The target is a cupin domain-containing protein from Bacteroidota.

Target sequence: METNNTLRTTFLKWTPGKIPGFLGKDLLNIEQATIKLVKVEPHSKYPEHIHPDKTEFAFVIEGKPEFIINQINYVSEIHDFFIFPQNLPHSIINNTDKICLLLVGGIKQ

Starting nanobody, numbered sequentially along the chain: EVQLVESGGGVVQPGGSLRLSCVASRIPFDLLESAWYRQTPGNQRDWLATIYHNGSTNYADSVKGRFTVSRDNAKNTVYLQMNSLRPEDTALYYCRDVVNDYWGQGTLVTVSS

Modelled complex:
């Protein structure tokens, strides 16, 4: 973590993640928690997965991503907030022609 | 300031082919992930295709099987090969650098008999 207590996120570079179409900017990365900005390119899908050791959340900054949480499909709106508890299956899908922006974090249990 | 330059647009008959190119304009940077879009007057830009860092690709249904995105890393150039062109493909075509969110100014493709 940087010694400064602030970040201007426009100076950070997007980094492609493991799943094509998902890019991240790390904001907070400590032992107990992570927070990052996530950019989702058009027509991109993060496959269904679980987190056995953390609760994850997502806040919709831009776009209308879809979330499948425990087999229930949620079409989101800007500023919607989603919680993915430990071991709860979820996936994130951008079925649109526009980017989506999310604030994504995890809190280790 | 313009960071990307598209080229290769022009006038072509239905059923014809064109190859578009996209390069970094001024300060060199690597085209790691790139996307192509097109725009008609009065409409938003429509996403067409993406080539990812790992070399995999994704296409809009409207162009799948007709258009191919590719990258030549030695030339730091991204291409859009457009085959079986139709009048509805007439548009201003843009490339986008996904990592930096840079855009070009566009190259015009006109498909007319």
């Amino acid at each position: 973590m940087e010694t400064n207590n602030t970040l201007r996120t426009t100076f950070l570079k997007w980094t492609p993640g493991k799943i094509p179409g998902f890019l991240g900017k790390d904001l907070l990365n400590i032992e107990q928690a992570t927070i990052k900005l996530v950019k989702v390119e058009p027509h991109s899908k993060y496959p269904e997965h679980i987190h056995p050791d953390k609760t994850e959340f997502a806040f919709v900054i831009e776009g209308k991503p879809e979330f499948i949480i425990n087999q229930i499909n949620y079409v989101s709106e800007i500023h919607d907030f989603f919680i993915f508890p430990q071991n709860l299956p979820h996936s994130i899908i951008n079925n649109t022609d526009k980017i989506c922006l999310l604030l994504v974090g995890g809190i280790k249990q | 300031e313009v960071q990307l330059v598209e080229s290769g647009g022009g006038v072509v008959q239905p059923g014809g082919s064109l190859r578009l190119s996209c390069v970094a304009s001024r300060i060199p940077f690597d085209l790691l992930e790139s996307a192509w879009y097109r725009q008609t007057p009065g409409n938003q830009r429509d996403w067409l295709a993406t080539i990812y860092h790992n070399g995999s690709t994704n296409y809009a249904d409207s162009v799948k099987g007709r258009f191919t995105v590719s990258r030549d890393n030695a030339k730091n150039t991204v291409y859009l090969q457009m085959n079986s062109l139709r009048p509805e493909d007439t548009a201003l075509y843009y490339c986008r650098d996904v990592v930096n969110d840079y855009w070009g100014q566009g190259t015009l493709v006109t498909v007319s008999s």

All structures and binding changes here are computed, reflecting how a model judges each variant's interface rather than any measurement.

## Variant 1: P28N and L31D

With P28N and L31D in CDR1, the nanobody is predicted to bind more weakly. Neither position keeps a steady contact with the target before or after, so the contacts don't explain the loss. The starting design remains the running best.

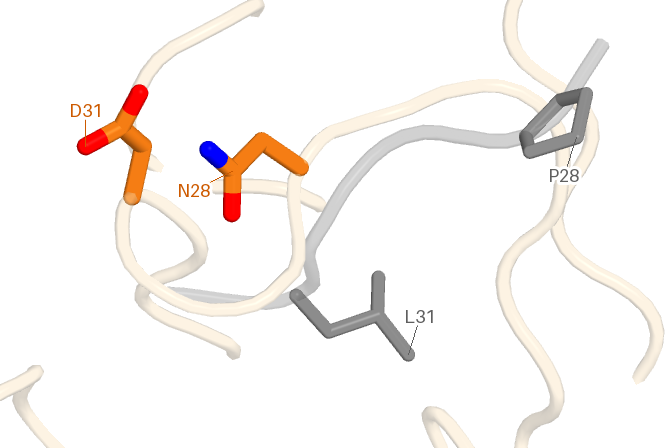
P28N and L31D, with the old binder overlaid on the new pose, old side chains in gray and new ones in orange; target residues, blue in these close-ups, are too distant to appear. In every panel, a dashed line is a polar contact in that particular model; the description keeps to bonds found in a majority of the models.

## Variant 2: Y52F and N58S

The CDR2 replacements Y52F and N58S weaken predicted binding. Phe52 keeps the tyrosine's packing against the target's Pro20 and Gly21 and adds Glu41. Asn58 hydrogen-bonds to the backbone of target His43, whereas the shorter Ser58 only grazes Pro42 and His43. That lost bond is a plausible cause, though the missing tyrosine hydroxyl may also matter.

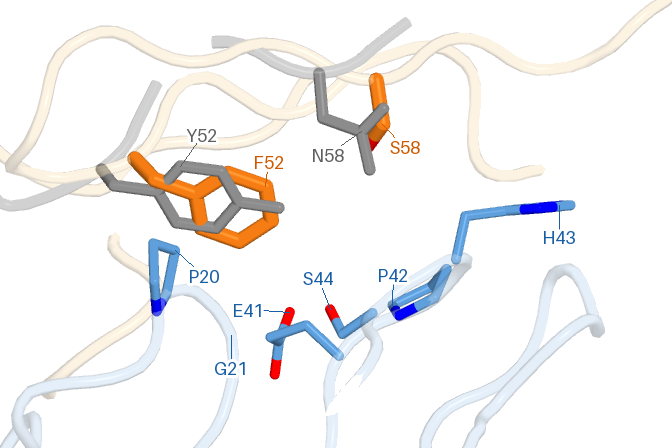
Y52F and N58S beside target Pro20, Gly21, Glu41, Pro42 and His43.

## Variant 3: R96K and V98M

R96K and V98M, both in CDR3, give a variant predicted to bind more tightly. Lys96 loses the arginine's salt bridge to target Glu41 and stays near the like-charged Lys39. Met98 keeps the valine's backbone hydrogen bond to Lys39 and its packing on Glu41, but leaves Leu23.

The gain may come from elsewhere: the binder's Val99 now forms a backbone-to-backbone hydrogen bond with target Trp14. This might outweigh the lost salt bridge and a shift of binder Glu33 away from target Pro16 and toward the like-charged Glu41. Both replacements carry forward into the running best.

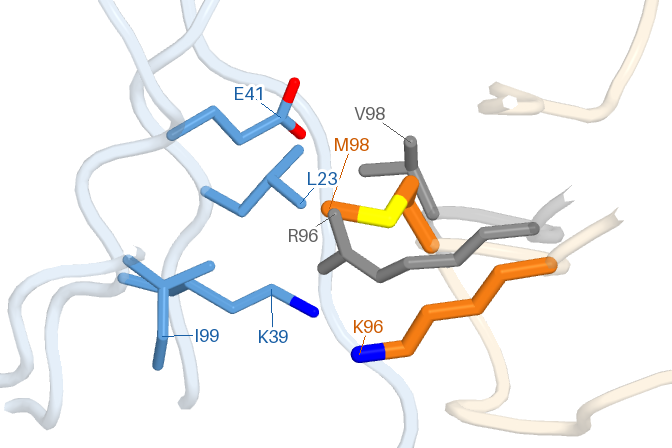
R96K and V98M with target Leu23, Lys39 and Glu41.

## Variant 4: E33L and D101K

Combining E33L in CDR1 with D101K in CDR3 makes predicted binding much weaker, and the model cannot place the binder reliably. In the running best, Glu33 rests on target Leu23 near Glu41, so leucine looks reasonable there. Asp101, however, hydrogen-bonds to target Trp14 and forms a salt bridge with Lys39. A lysine would probably turn that attraction into repulsion.

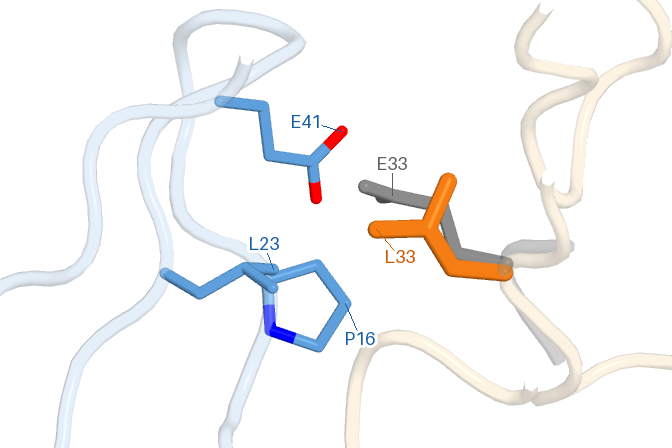
E33L overlaid on the earlier pose, near target Pro16, Leu23 and Glu41.

## Variant 5: Y52F and S56H

This CDR2 pair, Y52F and S56H, is predicted to bind far more weakly. Phe52 again covers target Pro20 and Gly21 and reaches Glu41. Ser56 only brushed Pro20, and His56 has no lasting contact. These small differences don't account for so large a drop.

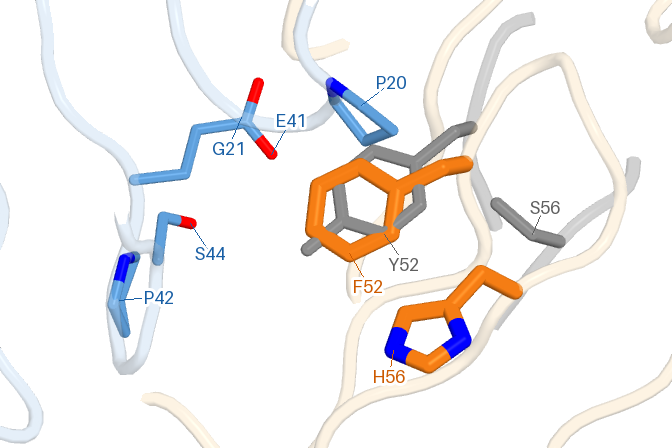
Y52F and S56H near target Pro20, Gly21 and Glu41.

## Variant 6: Y52K and V99A

Predicted binding falls sharply with Y52K in CDR2 and V99A in CDR3, and no trustworthy pose emerges. Tyr52 had laid its ring against target Pro20 and Gly21, while Val99 packed on Pro16 and bonded to the Trp14 backbone. A flexible, charged lysine and a small alanine probably give up nonpolar packing in both places.

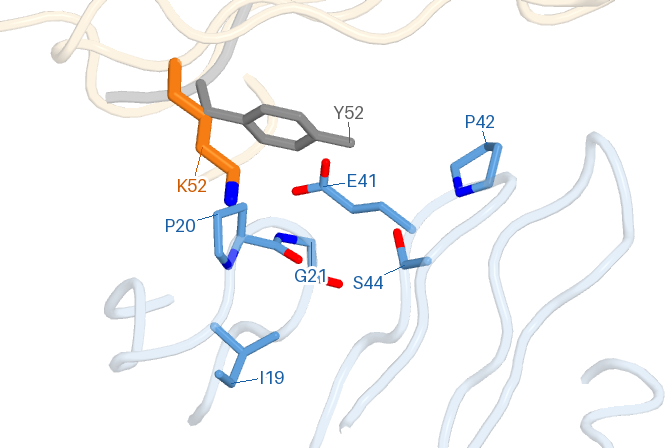
Y52K overlaid on the earlier pose, with target Pro20, Gly21 and Glu41.

## Variant 7: N58F and N100E

A variant carrying N58F in CDR2 and N100E in CDR3 is expected to bind much more weakly. Its placement is uncertain, so only the old contacts offer clues. Asn58 hydrogen-bonds to the backbone of target Pro42 and His43 in the running best, which a phenylalanine side chain cannot do. Asn100 hardly reaches target Lys13, and any attraction from a glutamate there does not rescue the pair.

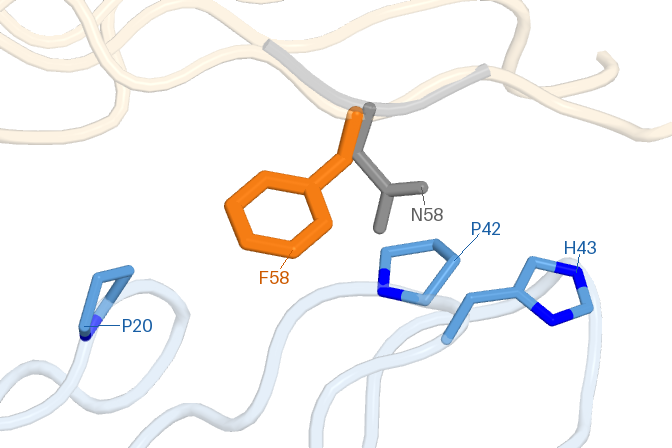
N58F beside target Pro20, Pro42 and His43.

## Variant 8: Y52F and N58D

Y52F together with N58D also leads to far weaker predicted binding, with no dependable pose. Aspartate has nearly the shape of asparagine, but it is charged and lacks the amide hydrogens that can bond to backbone carbonyls. That could undo the contact with target Pro42 and His43, although Phe52 may share the blame.

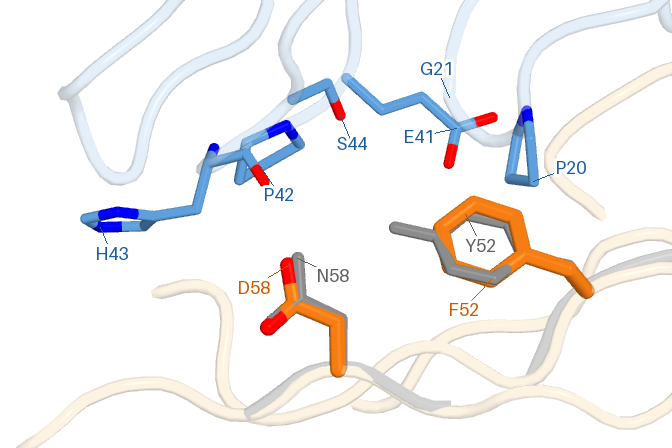
Y52F and N58D overlaid on the earlier pose, with target Pro20, Gly21, Pro42 and His43.

## Variant 9: H53S and M98V

With H53S in CDR2 and M98V in CDR3, the binder is predicted to bind more weakly. His53 packs against target Pro16, which the smaller serine scarcely touches. Restoring Val98 regains target Leu23 while keeping the Glu41 packing and the backbone bond to Lys39. The loss could reflect thinner cover on Pro16, a preference for methionine at 98, or both.

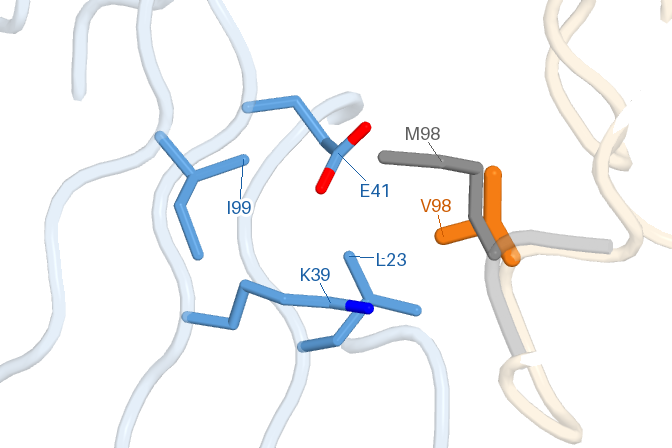
M98V with target Leu23, Lys39 and Glu41.

## Variant 10: E33W and D101G

E33W and D101G are predicted to weaken binding greatly, and the model finds no convincing arrangement. Glycine has no side chain to replace the bonds from Asp101 to target Trp14 and Lys39. Tryptophan removes the like-charge pairing with target Glu41, but may be too bulky beside Leu23.

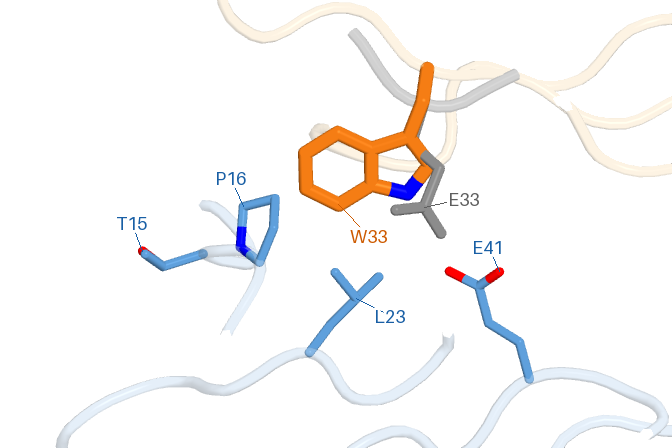
E33W overlaid on the earlier pose, among target Thr15, Pro16, Leu23 and Glu41.

## Variant 11: N100Y and D101T

The neighboring CDR3 replacements N100Y and D101T yield a variant predicted to bind much more weakly. No reliable pose shows whether tyrosine improves on the asparagine's slight contact with target Lys13. Threonine can hydrogen-bond, but being neutral it cannot keep the salt bridge to target Lys39, a likely cost.

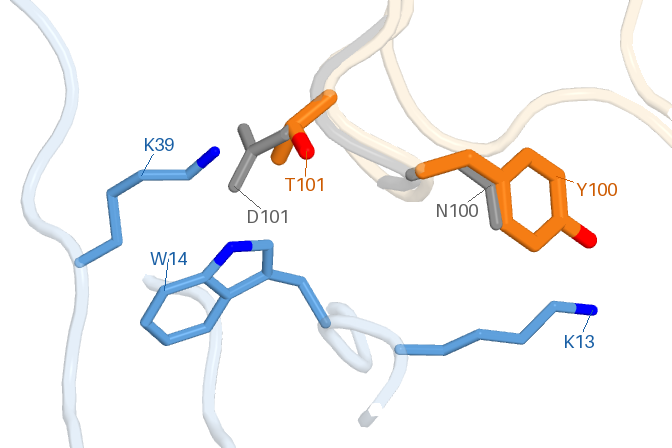
N100Y and D101T overlaid on the earlier pose, with target Lys13, Trp14 and Lys39.

## Variant 12: N100D and D101R

For N100D with D101R, the prediction is again far weaker binding, with the binder's position unresolved. The negative charge moves to a position that only grazed target Lys13, while a positive arginine replaces the partner of target Lys39. An acid one residue away apparently cannot make up for that reversal.

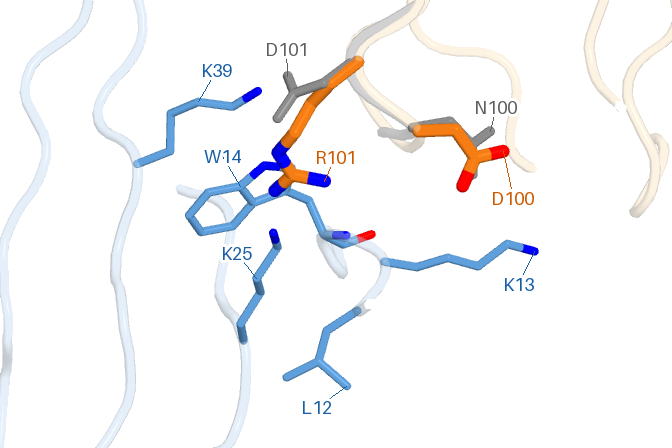
N100D and D101R overlaid on the earlier pose, near target Lys13, Trp14, Lys25 and Lys39.

## Variant 13: H53F and S56Y

Placing H53F and S56Y in CDR2 lowers predicted binding. Phe53 sits against target Pro16 as histidine did, and Tyr56 touches Pro20 as lightly as serine did. The larger rings find no new partners, and the contacts give no clear reason for the decline.

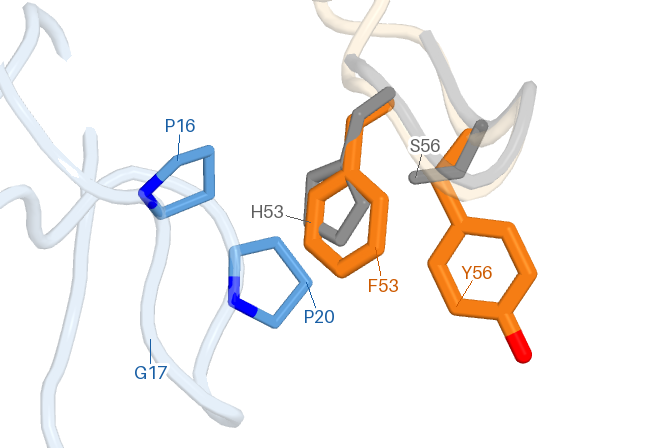
H53F and S56Y beside target Pro16, Gly17 and Pro20.

## Variant 14: V99L and N100Y

With V99L and N100Y in CDR3, the nanobody is predicted to bind more tightly. Leu99 keeps the backbone bond to target Trp14 and the packing on Pro16, and its longer side chain also reaches Lys13 and Leu23. Tyr100 now packs against Lys13, whose hydrocarbon stem suits an aromatic ring. Binder Tyr52 also gains contact with target Glu41.

The broader packing probably explains the gain, though neither replacement can be credited alone. Tyr100 also appeared in variant 11, which points toward D101T as the problem there. This becomes the running best.

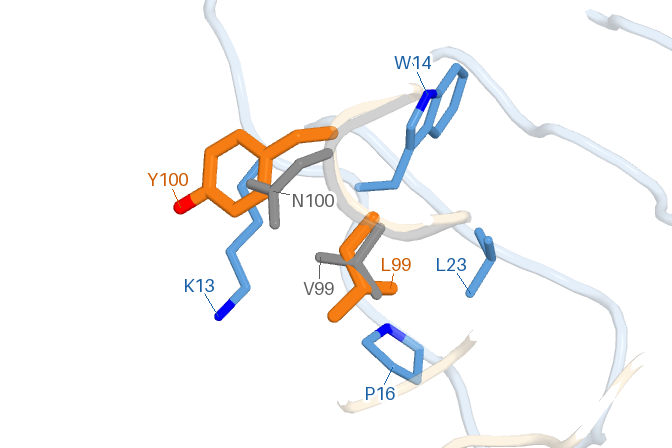
V99L and N100Y with target Lys13, Trp14, Pro16 and Leu23.

## Variant 15: L99W and D101N

L99W and D101N make predicted binding much weaker and leave the pose in doubt. Tryptophan may crowd the space that Leu99 fills among target Lys13, Pro16 and Leu23. Asparagine preserves the aspartate's size but removes the charge that pairs with target Lys39. Either could be responsible.

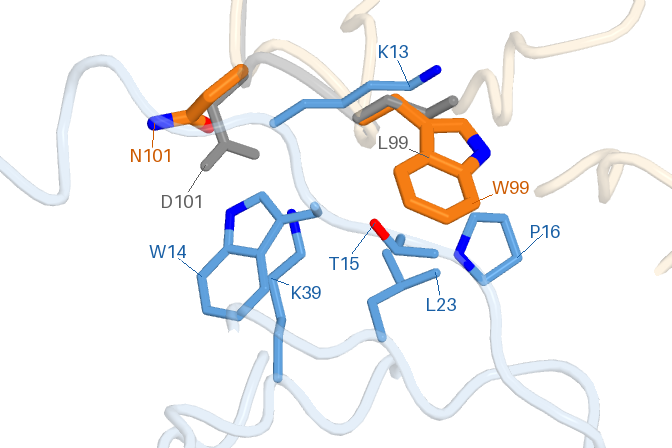
L99W and D101N overlaid on the earlier pose, with target Lys13, Trp14, Pro16, Leu23 and Lys39.

## Variant 16: E33D and Y52H

The variant with E33D and Y52H is predicted to bind far more weakly. Asp33 keeps the negative charge near target Glu41 and now presses against it. His52 hydrogen-bonds to Glu41 and retains Pro20, but loses Gly21.

Elsewhere, binder Asn58 gains packing on target His43, while binder Gln44 loses its hydrogen bond to target Lys98 and Leu99 slips off Lys13. Closer like charges and these scattered losses may outweigh the new contacts.

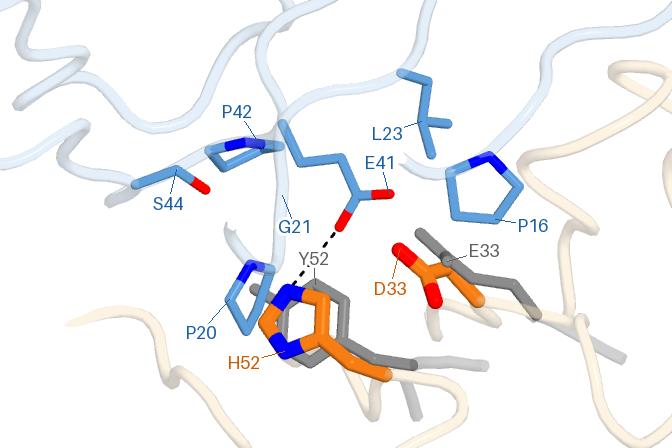
E33D and Y52H near target Pro20, Gly21, Leu23 and Glu41.

## What the predictions favor

The best design overall is variant 14, carrying R96K, V98M, V99L and N100Y. It is predicted to bind much more tightly than the start, with a confidently modelled interface.

Final sequence: EVQLVESGGGVVQPGGSLRLSCVASRIPFDLLESAWYRQTPGNQRDWLATIYHNGSTNYADSVKGRFTVSRDNAKNTVYLQMNSLRPEDTALYYCKDMLYDYWGQGTLVTVSS

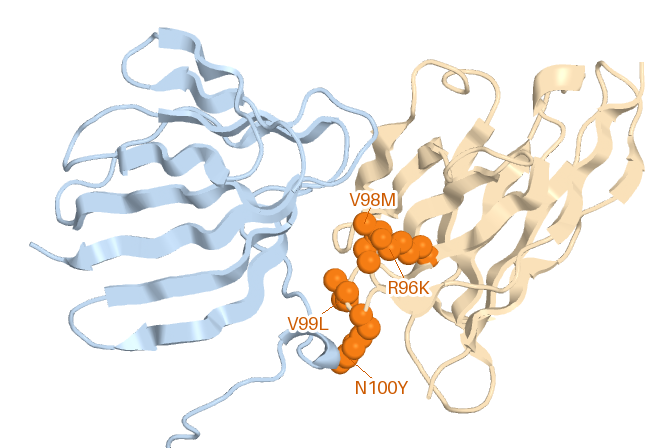
The whole final complex, with the target pale blue, the binder pale orange and side chains that differ from the start shown as orange spheres.

Every variant changed two residues, so single-position preferences are inferences. In CDR3, the predictions favor backbone hydrogen bonds from binder positions 98 and 99 to target Lys39 and Trp14, with Lys96 and Met98 as a pair. They also favor a medium-sized hydrophobic residue at 99 against target Lys13, Pro16 and Leu23, and an aromatic ring at 100 on Lys13. Keep Asp101 for target Trp14 and Lys39, since every variant lacking it lost much of its predicted binding.

In CDR2, the modelled interface favors Tyr52 over target Pro20 and Gly21, His53 on Pro16, and the Asn58 amide against the backbone of Pro42 and His43. The framework was never varied, but its Gln44 bonds to target Lys98 and its Trp47 packs on Pro42, His43 and Asp97.

The results argue against a neutral or positive residue at binder position 101, loss of the amide at 58, and very small or very bulky side chains at 99. Larger rings at 56 brought no predicted benefit, and no variant that replaced Glu33 improved, despite its like-charged neighbor, target Glu41.